A minibinder against a NUDIX domain-containing protein from Tateyamaria

A lysine projects from a strand of this NUDIX domain-containing protein from Tateyamaria, placing a positive charge in the site that an 83-residue minibinder is designed to cover. A second lysine lies nearby, and the site also includes a proline-rich loop and a histidine followed by nonpolar residues.

The target sequence, which may be one domain of the protein: MQGTDMVSSVAVKKSIVFIRRGSGILVFRHPQAGVQLPKGTVEFDETPATAARREVFEEVGLALQGPLHALGTWSCPTPPALWHVFVAEAPVGTEEAWQHAPTGGGDETGLVFDVFWIDVYDARDRLHPLFLPVLDMMQQHVGSG

The starting binder: MEKITDEEALKELIRLAEILVLFHGAFEDDEKDWLRERMKEVARASEGRAREYRRIVSKLDGEGLKDLETMEEVLEELRRAAQ

Predicted complex (target, then binder):
């Protein structure tokens, strides 16, 4: 077994969250990398749902306390990881836009993210390309009747 | 990793470096670390040019994974090695 054994690609899990309000989804702009969704590694002792709530709080400053609906998973090939994709309704009273200093540490220390809404059907032209596979899942979710 | 041709190694190194450059700001530390370590594996596997490729990839050690300019330099050197 080659490199996939050593990284245990099935064992690395990420959580990604679409926070919605109508057809809007909440995103943030990284000052160097552009427009992204809340995303992060599922830690040793947490579930993907717990990681999802933690990453949203760290990256955009929202405490998600309502239900998380699992849209499914996507197997990212490079780096190998299983992405757990969630959708949640925005908390009542969520602002239209704000700035948030991420609290997850590491290379994000000292950055300020601009947090704002985009229409999910405009998102393909706005989001960092890393997120386009999971955007497809969200667009199918909204469009299924 | 078994030995591969120099051309195969270089093509894979360029592909991985392109991913690193394009997605660097959206990747977390573990994702960038994985890419660097994978590039080191590929460089070591090159049958005749492993030393050259390892030298180029080693620029990503330490603070190199925090610096887009360094990542872009690595990609450019790999592309030049392809001519």
């Amino acid at each position: 077994m080659q490199g996939t054994d050593m990284v245990s690609s099935v064992a690395v899990k990420k959580s990604i969250v679409f926070i919605r309000r109508g057809s809007g989804i909440l995103v943030f702009r990284h000052p160097q990398a552009g427009v992204q969704l809340p995303k992060g590694t599922v830690e040793f002792d947490e579930t993907p749902a717990t990681a999802a709530r933690r990453e949203v709080f760290e990256e955009v400053g929202l405490a998600l306390q309502g239900p998380l609906h699992a849209l499914g998973t996507w197997s990212c090939p490079t780096p190998p990881a299983l992405w757990h994709v969630f959708v949640a309704e925005a908390p009542v009273g969520t602002e239209e836009a704000w700035q948030h200093a991420p609290t997850g540490g590491g290379d994000e220390t000292g950055l300020v993210f601009d947090v704002f809404w985009i229409d999910v059907y405009d998102a393909r032209d706005r989001l960092h390309p890393l997120f386009l596979p999971v955007l497809d899942m969200m667009q199918q979710h909204v469009g299924s009747g | 990793m078994e030995k591969i041709t120099d051309e195969e190694a270089l093509k894979e190194l360029i592909r991985l470096a392109e991913i690193l450059v394009l997605f660097h700001g959206a990747f977390e530390d573990d994702e960038k670390d994985w890419l660097r370590e994978r590039m080191k594996e590929v460089a070591r596997a090159s049958e005749g040019r492993a030393r050259e490729y390892r030298r180029i990839v080693s620029k990503l050690d330490g603070e190199g994974l925090k610096d887009l300019e360094t990542m872009e330099e690595v990609l450019e050197e790999l592309r030049r090695a392809a001519q």

Every structure and every effect on binding described here is computed, and none is measured.

In the starting model, binder residues E28, D30 and E31 form salt bridges with target K14, and E28 and E31 also reach target K39. Binder I19, F27, W34 and L35 lie along the target's T78–P80 loop, while L22, F23 and A26 meet target H128. Binder K32 and K66 pair with target D107. Each variant is made from the best design so far, called the template, and is compared with it.

1. With A26->V, predicted affinity decreases. The alanine, in the loop between the binder's first two helices, touches target H128, and valine extends that contact to Q36, L130 and F131. Binder E28 gains a hydrogen bond to target T41 but loses its salt bridge with K39. The branched side chain may fill more space at the cost of disturbing the loop's charge pairing. Alanine stays.

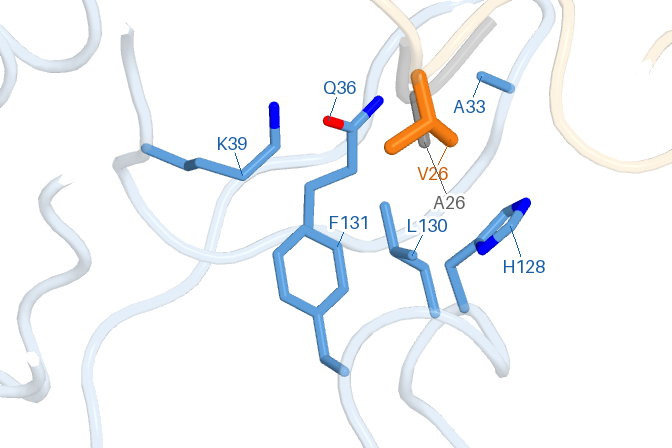
A26->V beside target Q36, H128, L130 and F131, with the old side chain gray, the new one orange and target residues blue. In every panel, a dashed line is a polar contact in that particular model; the discussion ignores those that don't recur across predictions.

2. The L35->P variant is expected to be a far weaker binder. Leucine in the binder's second helix rests against target P79, whereas the proline variant cannot be placed reliably on the target. Proline lacks the amide hydrogen needed for helical hydrogen bonding, so it probably distorts a helix that carries much of the interface. The template is unchanged.

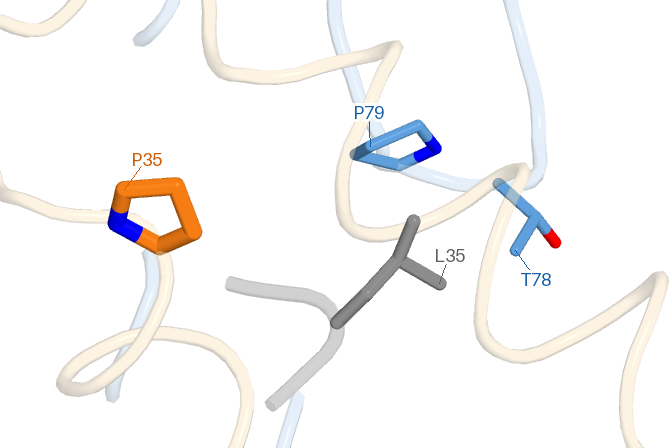
L35->P near target T78 and P79, with the variant laid onto the earlier design's pose.

3. A26->P leaves predicted affinity about the same. Like valine, proline reaches beyond target H128 to Q36, L130 and F131, and its backbone accepts a hydrogen bond from K39. Binder E28 gains a hydrogen bond to target T41, while binder G25 loses its backbone bond to target Q36. The gains and the loss appear to cancel, and the loop evidently accommodates a proline. The replacement is not kept.

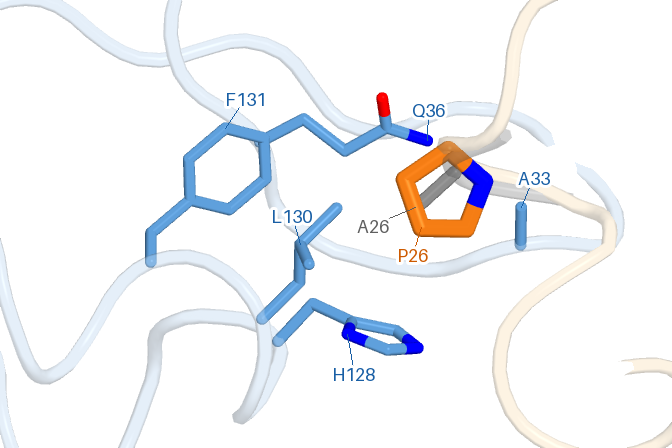
A26->P with target A33, Q36, H128, L130 and F131.

4. A variant combining F23->Y, A26->R, D30->E and K66->N scores below the template in predicted affinity. Tyrosine preserves the contacts with target H128 and L130 and adds a hydrogen bond to the L130 backbone. Arginine leaves H128, hydrogen bonds to target Q36 and the L37 backbone, and forms salt bridges with E59 and E108, although it comes near the like charge of K39.

Meanwhile, E30 loses the aspartate's bonds to target K14 and T41, and N66 loses the lysine's salt bridge with target D107. The binder shifts, parting its E28 from K14, G25 from Q36 and F27 from L130. The new bonds seem not to repay these losses, but no single replacement can be blamed. None is retained.

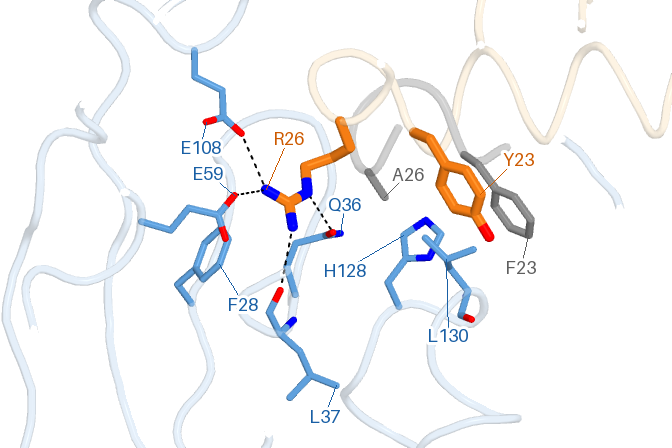
A26->R and F23->Y among target Q36, L37, E59, E108, H128 and L130.

5. Predicted affinity decreases sharply when L16->F, E28->D, E31->I and K32->M are made together. No dependable complex emerges, so only the old contacts offer clues. Binder L16 merely grazes target T78, but E28 and E31 both pair with target K14 and K39, and K32 pairs with target D107. Shortening one acid and removing the other two charges plausibly dismantles this network, though the individual effects are unresolved. The template stands.

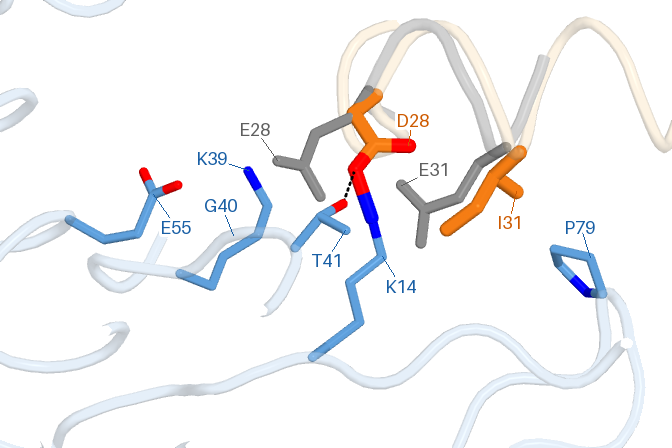
E28->D and E31->I with target K14, K39, G40, T41, E55 and P79.

6. The L16->I variant is predicted to bind more weakly. In the binder's first helix, leucine makes slight contact with target T78, and isoleucine makes no lasting contact. So small a difference hardly explains the result. Isoleucine branches close to the backbone and may suit the helix or its packing less well. Leucine remains.

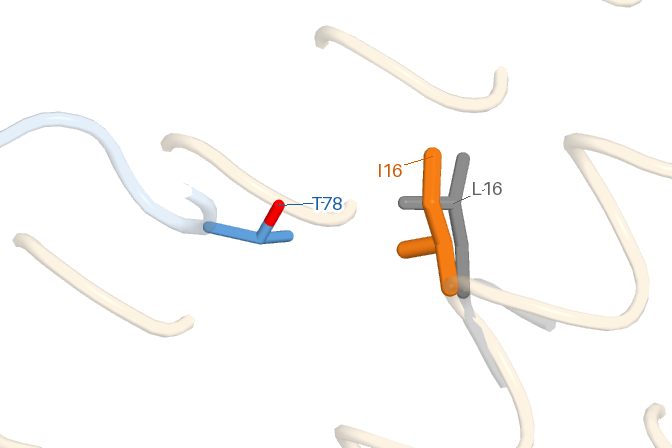
L16->I near target T78.

7. For A26->Y, predicted affinity is much lower. Tyrosine lies against target Q36 and gives up the alanine's contact with H128. The binder moves, and although its E28 gains a hydrogen bond to target T41, E28 separates from K39, G25 from Q36 and F27 from L130. The ring is probably too large for a space that accepts alanine or proline. It is discarded.

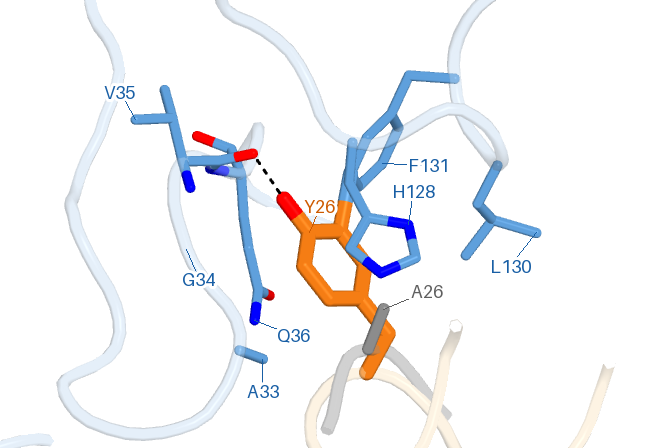
A26->Y with target A33, Q36, H128, L130 and F131.

8. M71->Q increases predicted affinity. Neither side chain, in the binder's fourth helix, keeps contact with the target, and the one notable change at the interface is the loss of the backbone hydrogen bond from binder L22 to target H128. The contacts do not explain the gain, which may arise within the binder itself. This variant becomes the template.

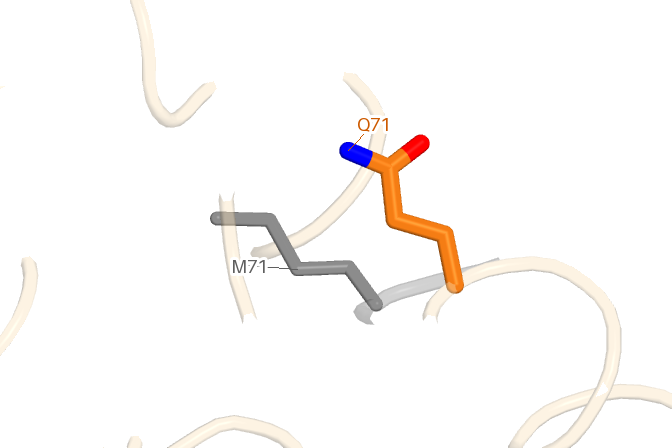
M71->Q, with the old binder laid onto the new pose and no target residue close enough to be drawn.

9. With F23->G, the binder is predicted to bind more tightly. Phenylalanine at the end of the first helix lies against target H128, P129 and L130, and glycine has no side chain to replace it. However, neighboring binder L22 recovers its backbone hydrogen bond to H128 and now touches both H128 and P129. Removing the ring seems to let the helix end settle closer to the target, showing that a side chain in contact can still be an obstacle. G23 joins Q71 in the template.

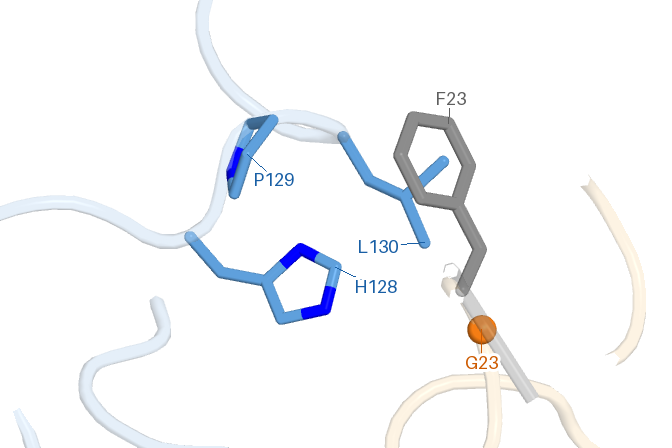
F23->G beside target H128, P129 and L130.

10. R38->Y makes essentially no difference to predicted affinity. Arginine in the binder's second helix has no persistent partner on the target, and tyrosine only brushes target Q2 and G3. Binder H24 also comes against target Q32, and binder W34 against G3. These peripheral contacts apparently add little, and the template keeps its arginine.

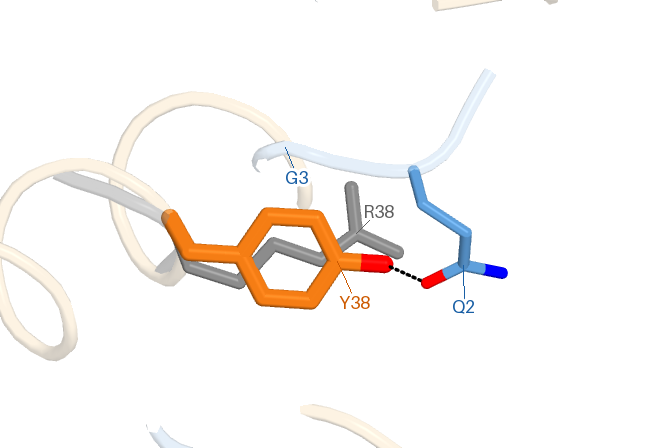
R38->Y near target Q2 and G3.

11. Together, I19->L, F27->L, L35->Y and A45->R give a variant expected to be a weaker binder. L19 retains only a trace of the isoleucine's contact with target T78, and L27 loses the phenylalanine's contacts with target P79 and L130. Tyrosine at 35 keeps the P79 contact and adds T78, hydrogen bonding to its backbone. Position 45 stays clear of the target.

Binder L22 also loses its packing against target H128, and binder A26 loses a backbone bond that it makes to target K39 in this template. Poorer nonpolar coverage is a plausible cause, although the replacements cannot be judged separately. All are dropped.

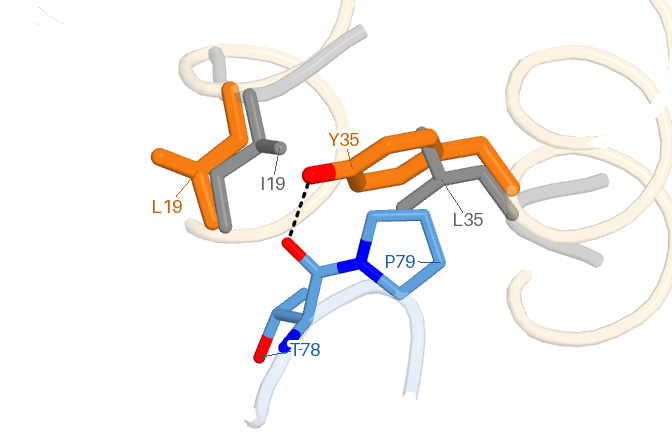
L35->Y and I19->L alongside target T78 and P79.

12. Predicted affinity is higher with H24->F, A26->V, R38->Y and R54->Q. In the binder's loop, phenylalanine trades the histidine's hydrogen bond to target Q32 for packing against the same residue. Valine gives up the backbone bond to target K39 but spreads from H128 onto Q36, L130 and F131. Tyrosine rests against target G3, and position 54, in the third helix, makes no steady contact before or after. Binder L22 exchanges target P129 for L130.

Valine alone lowers predicted affinity in variant 1, and tyrosine alone is neutral in variant 10. Valine may fit better now that F23 is gone, or the other replacements may outweigh its cost. The credit belongs to the combination, which becomes the template.

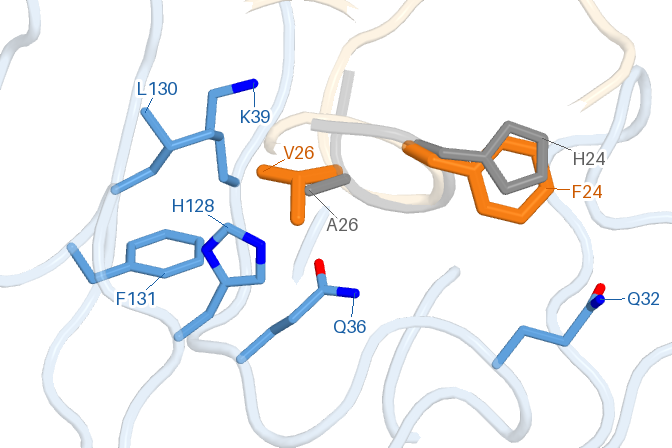
A26->V and H24->F with target Q32, Q36, K39, H128, L130 and F131.

13. L22->Y lowers predicted affinity. The backbone hydrogen bond to target H128 survives, as does the contact with L130, but the side chain moves from H128 to P129. A flexible aliphatic group may fit beside the histidine better than a broad, rigid ring. Leucine is retained.

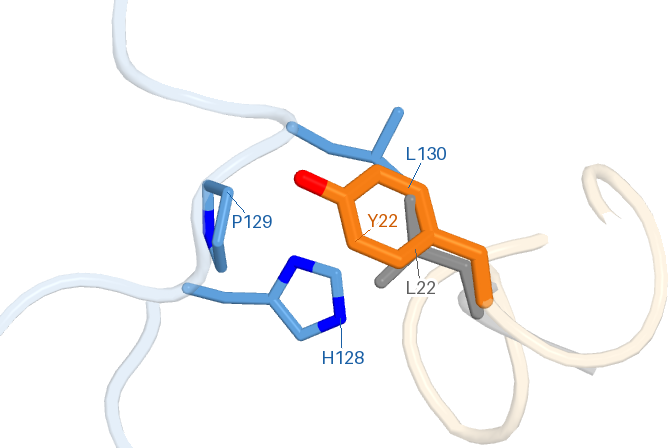
L22->Y with target H128, P129 and L130.

14. The G23->I variant scores far below the template in predicted affinity. Glycine just skims target L130, whereas isoleucine presses against P79, and binder F27 gains contact with target W83. At the same time, binder E28 loses target G40 and its hydrogen bond to the T41 backbone, and binder D30 loses its salt bridge with target K14. Bulk at 23 probably displaces the following loop and its acids, consistent with the benefit of removing phenylalanine. Glycine stays.

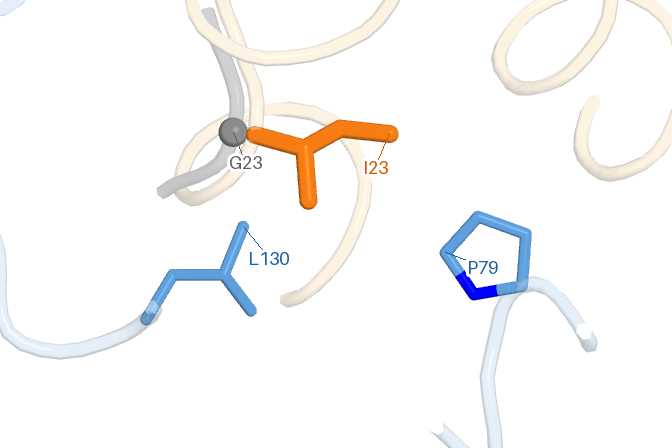
G23->I near target P79 and L130.

15. A variant carrying L22->Q, F24->N, E28->T and D29->Y is predicted to bind much more weakly. Glutamine keeps the backbone bond and contact with target H128 but exchanges L130 for P129. Asparagine hydrogen bonds to target Q32 in place of the ring's packing. Tyrosine removes a negative charge near target D107 and makes no stable contact.

Threonine, short and uncharged, only grazes target K14 and T41, where glutamate supplies a salt bridge and hydrogen bonds. Binder D30 also loses both partners, and binder E31 loses target K39. The collapse of this polar network is the likeliest explanation, though E28->T is not tested alone. The template is kept.

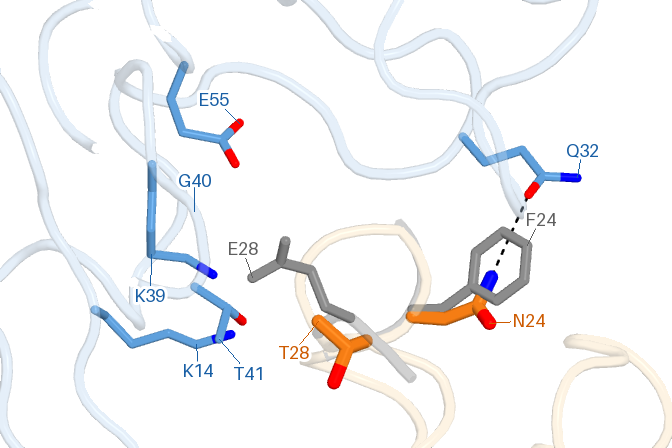
E28->T and F24->N with target K14, Q32, K39, G40, T41 and E55.

16. Predicted affinity is about unchanged by F24->Y. The ring still lies against target Q32, and the new hydroxyl-bearing residue also hydrogen bonds to it. Such a bond may offer little net gain if it simply replaces bonds to water. Phenylalanine remains in the template.

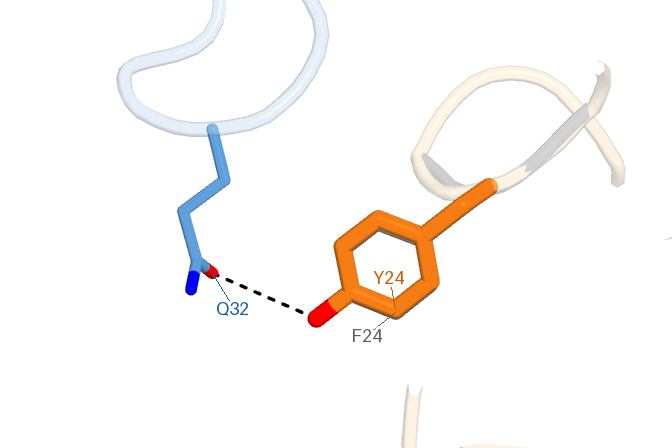
F24->Y beside target Q32.

17. The combination of E2->S, E31->D, L35->K and Y38->R is expected to be a much weaker binder. Its position on the target is too uncertain to assign contacts. In the template, E2 has no regular target partner, E31 bridges target K14 and K39 and touches P79, L35 covers P79, and Y38 meets target G3. The shorter acid may fail to reach the lysines, and a charge at 35 may suit the nonpolar proline poorly, but neither idea is tested separately. These replacements are not adopted.

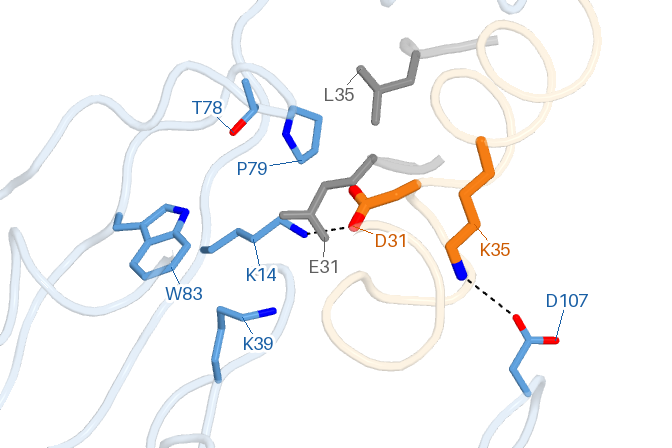
E31->D and L35->K with target K14, K39, T78, P79, W83 and D107.

The best design is variant 12, whose predicted affinity is far higher than that of the starting binder and whose interface is modelled with confidence. It carries F23->G, H24->F, A26->V, R38->Y, R54->Q and M71->Q.

Its sequence: MEKITDEEALKELIRLAEILVLGFGVFEDDEKDWLREYMKEVARASEGRAREYQRIVSKLDGEGLKDLETQEEVLEELRRAAQ

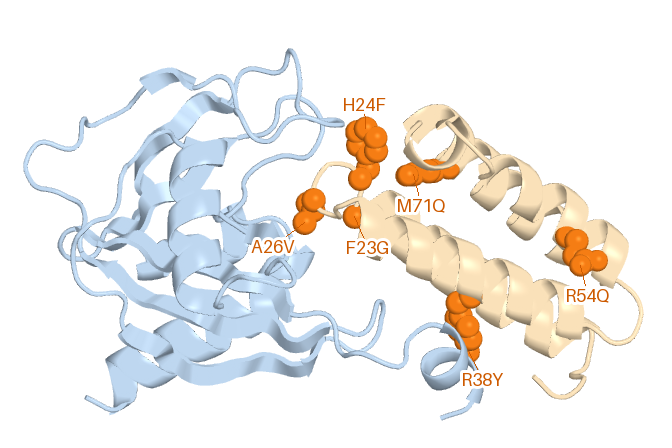
The whole final complex, with the target pale blue, the binder pale orange and the side chains that differ from the start shown as orange spheres.

The predictions favor a binder that gathers acids around target K14. Glutamate at binder position 28 also hydrogen bonds to target T41, as does aspartate at 30, and glutamate at 31 also reaches target K39. Lysines at binder positions 32 and 66 complement target D107. Every variant that alters the acids at 28, 30 or 31 has lower predicted affinity, although each carries other replacements too.

Around this charged center, the models favor nonpolar cover for the target's T78–P80 loop from binder I19, F27, W34 and L35, with leucine kept at 16. Against target H128 and L130, they favor leucine at 22, glycine at 23 and a compact residue at 26, where the merit of valine depends on its context. Either phenylalanine or tyrosine at 24 suits target Q32, and glutamine at 71 is favored for reasons the contacts do not reveal. The changes to avoid are bulk at 23, a large ring at 22 or 26, proline at 35, and any added contact that pulls the binder's acids away from the target's lysines.